# Minibinder design review: ribonuclease VapC

Target, the bacterial ribonuclease VapC: MALRLSLDTSFLIDLQRERLKSERDGPAHRFLRRHADAELFLSTVALGEFAEGFADTEDAIVRAVREQHTLVAIDEATALTYAGILRRLRRSGRLIGTNDLWIGVSSLTHGLAVVTANPEHFRRIDGLHVIAHREQGP

Starting minibinder, 63 residues: SDAFDDEAISRLLKRFVSSGKPADDFIEALKKMPAFQAIDEKEQKKALEKAKRLVKEYKEKNQ

Folding the sequences together gives this model.
Amino acid sequence: MALRLSLDTSFLIDLQRERLKSERDGPAHRFLRRHADAELFLSTVALGEFAEGFADTEDAIVRAVREQHTLVAIDEATALTYAGILRRLRRSGRLIGTNDLWIGVSSLTHGLAVVTANPEHFRRIDGLHVIAHREQGP
Amino acid sequence: SDAFDDEAISRLLKRFVSSGKPADDFIEALKKMPAFQAIDEKEQKKALEKAKRLVKEYKEKNQ
């Protein structure tokens, strides 16, 4: 069965860095080859984080990332779910970064697994399927 | 295991045409996929040859 994957900003950065250094056996490249027929999604929050690193959001790399992924916006269900999860995390002293929470919750409400270099915070979101691409075997 | 074997390419093609896109556009779409760009040029050539054959078979079956 093909996975439906929400790519976190850290994954996109890893992939871009591997491409620039011609490191075709890096963890991001290996992950893509392992899941060649996966459906790829990208939160608009992750897009914004990635694009911020470029001088111009019309950069060819930013446009390619937009074309290669199905964008996921924050809808009403995601916003209300976010509020509930944030309240629980605050009460338990387990807060995570705001952008990671938006990315994780939008992935959860759309039934997507999140792919990230930084799985620890995403794993605080109950019910979210988290894939750590750097922890996958060769 | 081959990342782009016939079964994988067939699934991708079916998904592509199910989204309302013409089968003739699939080859160029495949070239733009991150997973396709992640394999070496020798494997890319093999995947494209398989994809061209599968598109032809799809069109003949669904004419």

## The site

The binder's third helix, including Pro34, Ala35 and Ala38, lies against a target surface formed by His29, Leu32, Ala36, Leu40 and Gln68 and bordered by Arg19, Arg24 and Arg33. Its first helix presents Arg11, Leu12 and Arg15 to the target's acidic Asp37 and Glu39.

All structures and outcomes here are computed by a structure prediction model, not measured. Each trial mutates the binder and is compared with the parent sequence, the best design up to that point.

## The first and third helices

Trial 1. Consider lysine 32 to glutamate, methionine 33 to arginine and glutamine 37 to leucine, which together are predicted to worsen binding. The new Arg33 hydrogen bonds to the backbone of target Ala36 and Ala38, where methionine only grazed Ala36. However, position 32 loses its backbone hydrogen bond to target Gln68, and position 37 loses its bonds to target Arg19 and Arg24. These losses may outweigh the gain, and the parent sequence stays.

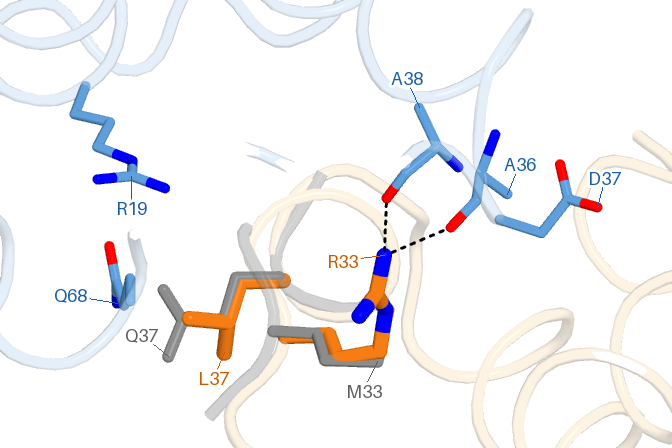
Glutamine 37 to leucine and methionine 33 to arginine near target Arg19, Ala36, Ala38 and Gln68, with old side chains gray, new ones orange and target residues blue. Each close-up shows one of several predicted models, with close polar atoms joined by dashes; the description keeps to bonds found in a majority of the models.

Trial 2. Taken together, leucine 12 to phenylalanine, arginine 15 to glutamine and glutamine 37 to arginine appear in the model to disfavor binding strongly. No reliable complex emerges, so any explanation is an inference from the parent's contacts. Glutamine cannot keep Arg15's salt bridge to target Glu39, and arginine at 37 would bring a positive charge toward target Arg19.

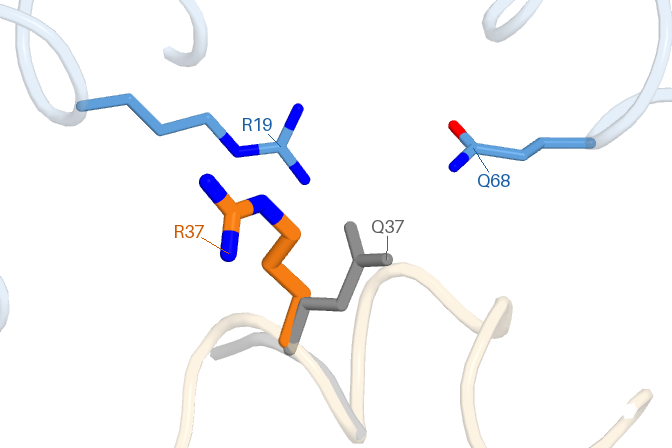
Glutamine 37 to arginine, overlaid on the parent pose, with target Arg19 and Gln68.

Trial 3. Against the parent sequence, leucine 12 to alanine, arginine 15 to lysine and alanine 35 to tyrosine are predicted to make a far poorer binder. The model cannot place it with confidence. Binder Ala35 fits against target Leu32 and Ala36, where a tyrosine ring may lack room. Lysine keeps the charge at 15, but lacks arginine's broad hydrogen-bonding group.

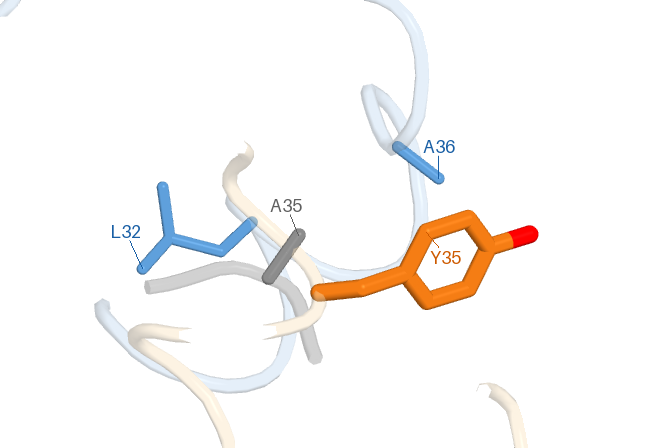
Alanine 35 to tyrosine beside target Leu32 and Ala36.

Trial 4. With alanine 3 to valine, phenylalanine 4 to alanine, leucine 12 to alanine and proline 34 to phenylalanine introduced, predicted affinity falls steeply. The binding position becomes uncertain. The two new alanines remove carbon that rested on target Ala36 and Asp37, while phenylalanine must fit where the compact Pro34 meets target Leu32, Leu40 and Gln68.

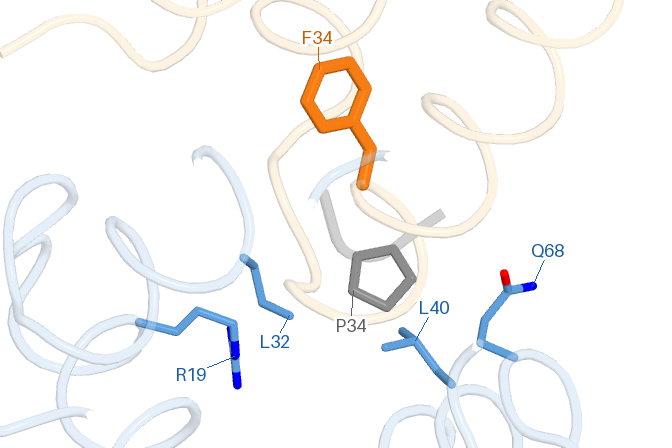
Proline 34 to phenylalanine among target Arg19, Leu32, Leu40 and Gln68.

Trial 5. For this binder, leucine 12 to tyrosine, proline 34 to glutamate, alanine 35 to serine and alanine 38 to glycine greatly hinder modelled binding. No convincing arrangement remains. All three third-helix positions touch target Leu32 in the parent. Giving them a charge, a hydroxyl and no side chain, respectively, probably erodes that nonpolar contact, and glycine also tends to loosen helices.

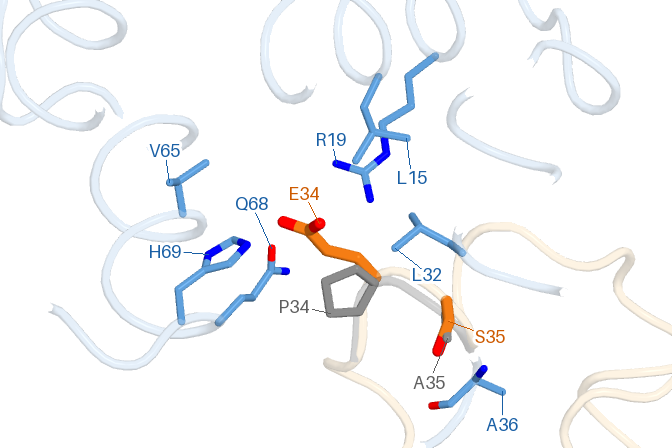
Proline 34 to glutamate and alanine 35 to serine, overlaid on the parent pose, near target Arg19, Leu32, Ala36 and Gln68.

Trial 6. Applied to this binder, phenylalanine 4 to tyrosine, leucine 12 to histidine, glutamine 37 to lysine and alanine 38 to glutamine are predicted to be highly detrimental. The complex is poorly defined. Lysine, like arginine earlier, would face the positive target Arg19. Binder Ala38 sits against target His29 and Leu32 with its backbone bonded to the target, probably leaving little space for glutamine.

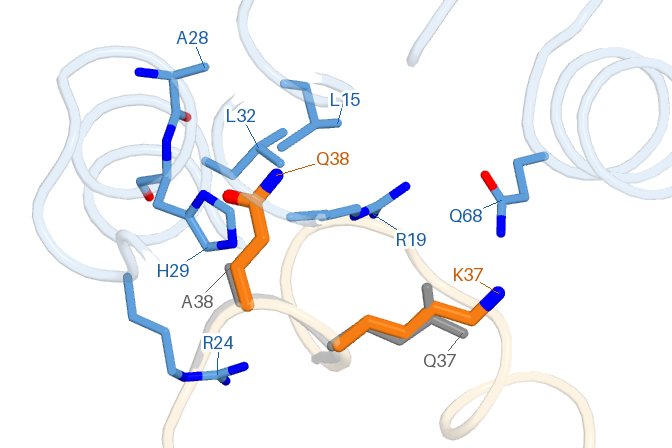
Alanine 38 to glutamine and glutamine 37 to lysine, overlaid on the parent pose, near target Arg19, Arg24, His29 and Leu32.

Trial 7. Consider arginine 15 to lysine, proline 34 to tyrosine, glutamine 37 to leucine and alanine 38 to tyrosine, which are expected to worsen binding greatly. The model settles on no dependable pose. Two large rings replace small residues beside target Leu32, and could prevent the close approach that the third helix's backbone hydrogen bonds require.

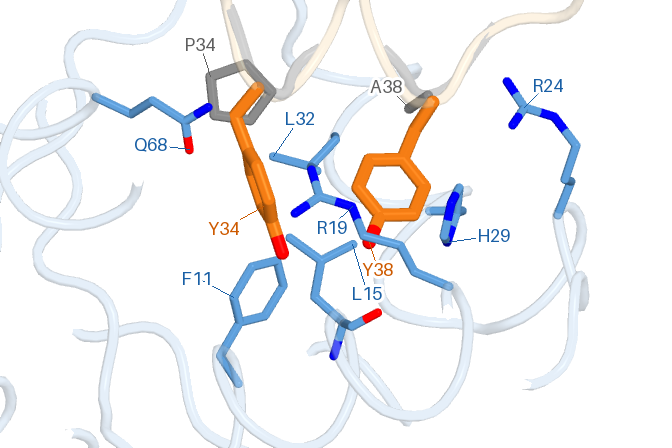
Alanine 38 to tyrosine and proline 34 to tyrosine, overlaid on the parent pose, near target Arg19, His29, Leu32 and Gln68.

## The second helix and the loops

Trial 8. As a set, lysine 32 to tyrosine, glutamine 37 to aspartate and aspartate 40 to alanine appear to disfavor predicted binding strongly. Docking is again uncertain. Aspartate looks complementary to target Arg19, but is shorter than glutamine and a poor helix former. Binder Asp40 only brushes target Arg24, so the contacts say little about its part. The starting design remains the parent.

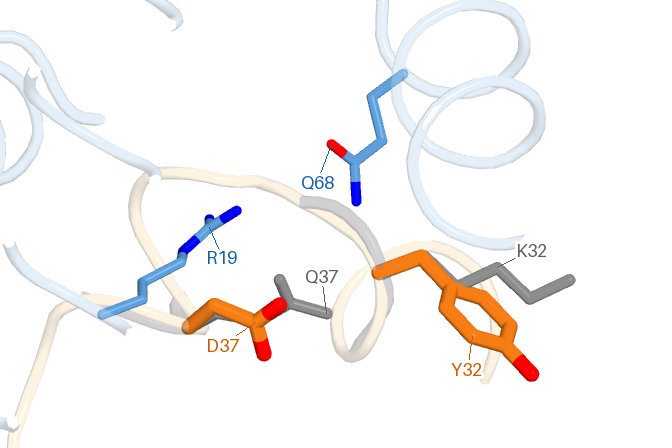
Glutamine 37 to aspartate and lysine 32 to tyrosine, overlaid on the parent pose, with target Arg19 and Gln68.

Trial 9. Against the parent sequence, alanine 3 to proline, alanine 29 to phenylalanine and methionine 33 to arginine are predicted to make a better binder. Pro3 rests on target Arg33 as alanine did, and Phe29 makes no lasting target contact. The binder's Arg33 again hydrogen bonds to the backbone of target Ala36 and Ala38, whose carbonyls would suit a long donor side chain. That is a plausible source of the gain, though it is not isolated.

All three mutations carry forward. In this new parent, binder Lys32 also forms a salt bridge with target Glu67, and binder Gln37 bonds to target Arg19 and Gln68.

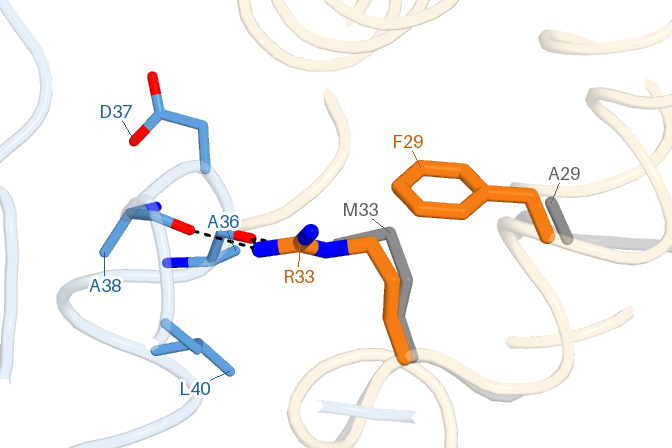
Methionine 33 to arginine and alanine 29 to phenylalanine, with target Ala36, Asp37, Ala38 and Leu40.

Trial 10. With arginine 15 to glutamine, phenylalanine 36 to isoleucine and aspartate 40 to proline introduced, computed affinity drops sharply. No trustworthy pose results. The parent's Arg15 bonds to the backbone of target Asp37 and lies against Glu39, an acidic setting that should suit a positive charge. Binder Phe36 makes no steady target contact, so any effect there may come through the binder's own fold.

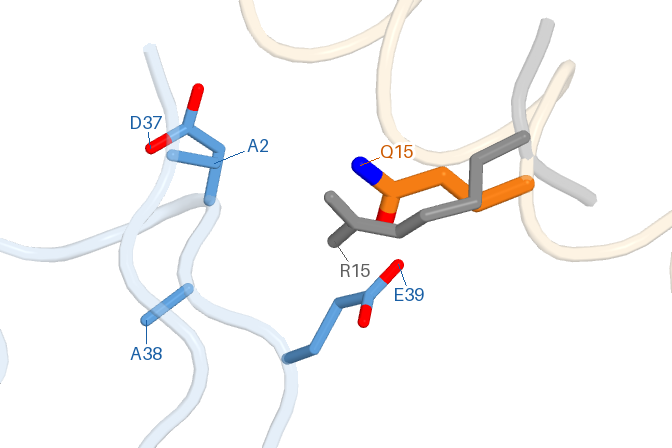
Arginine 15 to glutamine near target Ala2, Asp37, Ala38 and Glu39.

## Around target Asp37 and Leu32

Trial 11. For this binder, proline 3 to aspartate, alanine 8 to tyrosine, leucine 12 to arginine and alanine 38 to aspartate severely hinder predicted binding. The model finds no clear placement. Charges at 3 and 12 might seem to match target Arg33 and Asp37, but both replace nonpolar packing. Aspartate at 38 would also press a charge against target Leu32.

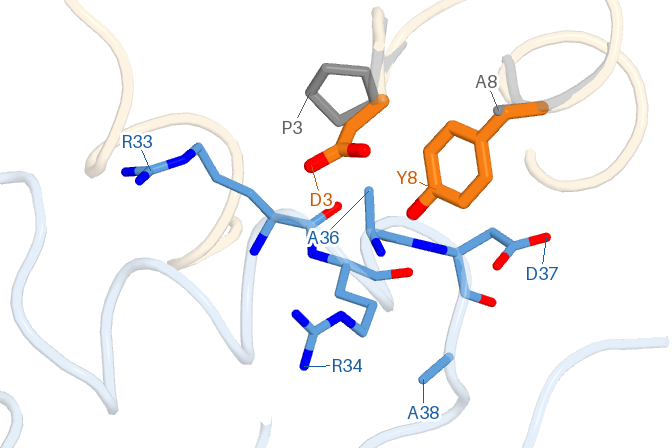
Proline 3 to aspartate and alanine 8 to tyrosine, overlaid on the parent pose, near target Arg33, Ala36 and Asp37.

Trial 12. Applied together, phenylalanine 4 to alanine, lysine 32 to isoleucine, proline 34 to alanine and alanine 38 to glycine are predicted to be very detrimental. The interface is no longer resolved with confidence. Isoleucine cannot form the salt bridge to target Glu67, and the other changes trim packing on target Ala36, Leu32, Leu40 and His29. Alongside the bulky variants, this suggests that positions 34 and 38 need a close fit, with smaller being no safer.

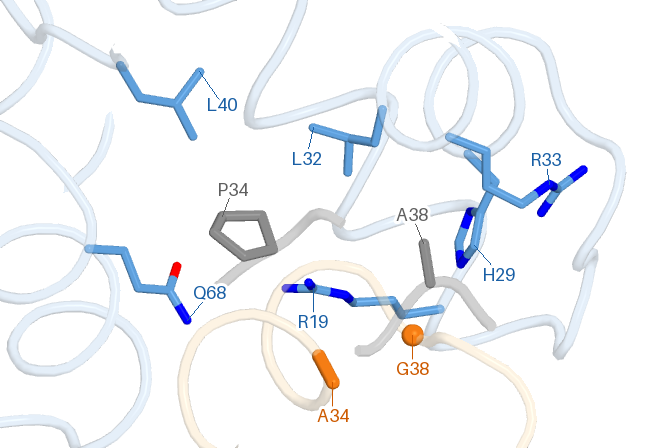
Alanine 38 to glycine and proline 34 to alanine, overlaid on the parent pose, near target His29, Leu32, Leu40 and Gln68.

## The charged border

Trial 13. Consider arginine 15 to glutamine, lysine 32 to glutamate and aspartate 40 to proline, which are predicted to weaken binding greatly. The pose is unreliable. Two positive charges facing target Glu39 and Glu67 disappear, and proline may strain the binder loop beside target Arg24. The changes at 15 and 40 recur from trial 10, which casts suspicion on them without separating them.

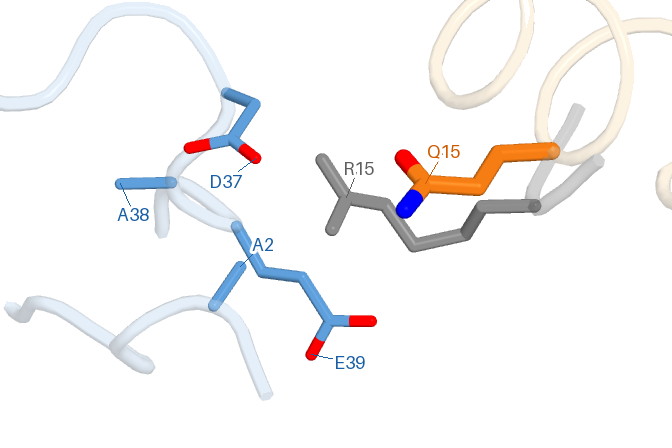
Arginine 15 to glutamine, with target Ala2, Asp37, Ala38 and Glu39.

Trial 14. Taken together, alanine 8 to glutamine, glutamine 37 to tyrosine, isoleucine 39 to leucine and aspartate 40 to glutamate appear to disfavor modelled binding heavily. No credible complex forms in the model. Tyrosine may be too bulky between target Arg19 and Gln68, and leucine could alter how position 39 rests on target Arg33. The parent is still the trial 9 design.

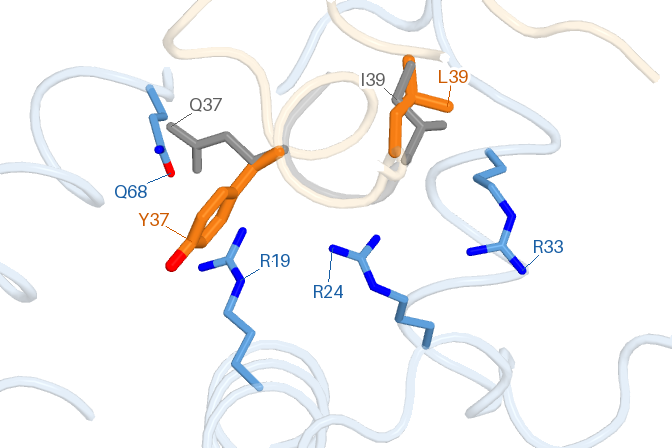
Glutamine 37 to tyrosine and isoleucine 39 to leucine, overlaid on the parent pose, near target Arg19, Arg24, Arg33 and Gln68.

Trial 15. Against the parent sequence, serine 10 to alanine, leucine 12 to valine, lysine 32 to glutamate and glutamine 37 to leucine are predicted to make a better binder, and all four carry forward. Glu32 trades the salt bridge with target Glu67 for one with Arg63, though it stays near Glu67's like charge. Leu37 gives up the bonds to target Arg19 and Gln68 and makes a backbone bond to Arg24. Ala10 has no steady target contact, but may stabilize its helix.

Val12 still rests on target Asp37, now joined by binder Ala8, while binder Phe29 packs and backbone bonds against target Gln68. This suggests a small reseating of the binder. Glu32, Arg33 and Leu37 were also combined in trial 1, so their value seems to depend on the residues at 3, 10, 12 or 29.

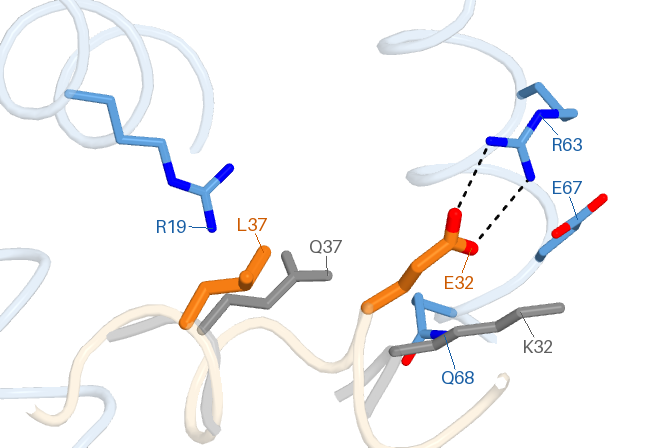
Lysine 32 to glutamate and glutamine 37 to leucine near target Arg19, Arg63, Glu67 and Gln68.

## The third helix and its neighbors

Trial 16. With serine 1 to glutamine, alanine 35 to glutamate and phenylalanine 36 to isoleucine introduced, predicted affinity falls a long way. The model loses a well-defined pose. Of these positions only 35 steadily touches the target, and glutamate would put a charge against the nonpolar Leu32 and Ala36 there. Replacing Phe36 could also disturb the helix's support.

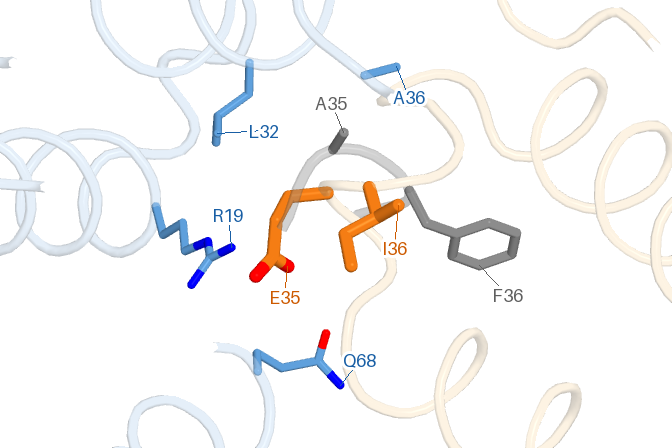
Alanine 35 to glutamate and phenylalanine 36 to isoleucine, overlaid on the parent pose, near target Arg19, Leu32, Ala36 and Gln68.

Trial 17. For this binder, arginine 15 to glutamine, phenylalanine 36 to isoleucine and isoleucine 39 to leucine greatly hinder predicted binding. Most contacts nevertheless survive. Gln15 keeps its contacts with target Asp37 and Glu39 but loses the bond to the backbone of target Ala38, and binder Ala8 no longer packs on Asp37. Leu39 keeps isoleucine's contacts, and Ile36 stays clear of the target. These small changes do not fully explain so large a drop.

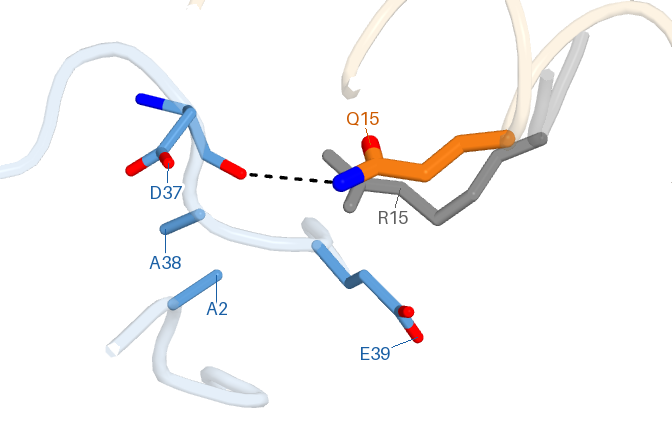
Arginine 15 to glutamine beside target Ala2, Asp37, Ala38 and Glu39.

## The whole interface

The best design comes from trial 15. It combines Pro3, Ala10, Val12, Phe29, Glu32, Arg33 and Leu37, has a confidently modelled interface, and is predicted to bind far better than the start.

Final sequence: SDPFDDEAIARVLKRFVSSGKPADDFIEFLKERPAFLAIDEKEQKKALEKAKRLVKEYKEKNQ

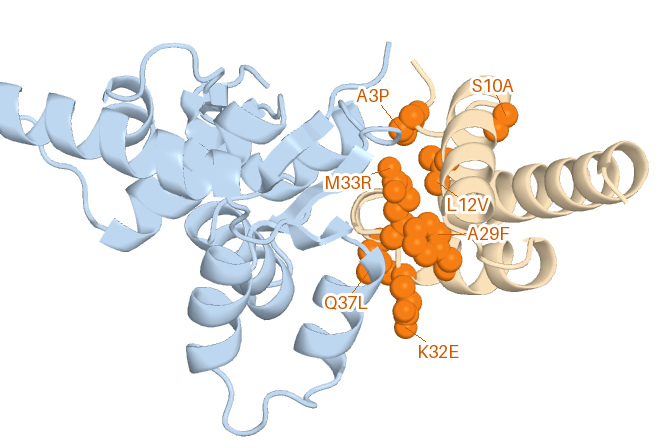
The final complex, with the target pale blue, the binder pale orange and side chains that differ from the start as orange spheres.

## What this target wants

Every trial changes several residues, so these preferences are inferred from combinations. The predictions favor a compact, nonpolar face over target His29, Leu32, Ala36 and Leu40, supplied by binder Pro34, Ala35 and Ala38. Close approach also lets the backbone of binder positions 37 to 39 bond to target Arg24 and Arg33.

Along the target's stretch from Ala36 to Glu39, they favor arginines at binder positions 11, 15 and 33, for a salt bridge to Asp37 and hydrogen bonds to the backbone. Modest aliphatic residues at 8 and 12, with Phe4 nearby, provide packing. On the other flank, the favored combination is Phe29 against target Gln68, Glu32 paired with target Arg63, and leucine at 37.

The predictions argue against rings, charges or glycine at binder positions 34, 35 and 38, aromatic or charged residues at 12, and charged residues at 37. They also favor leaving Arg15, Phe36, Ile39 and Asp40 alone, since every variant that changes any of them fares far worse in the model.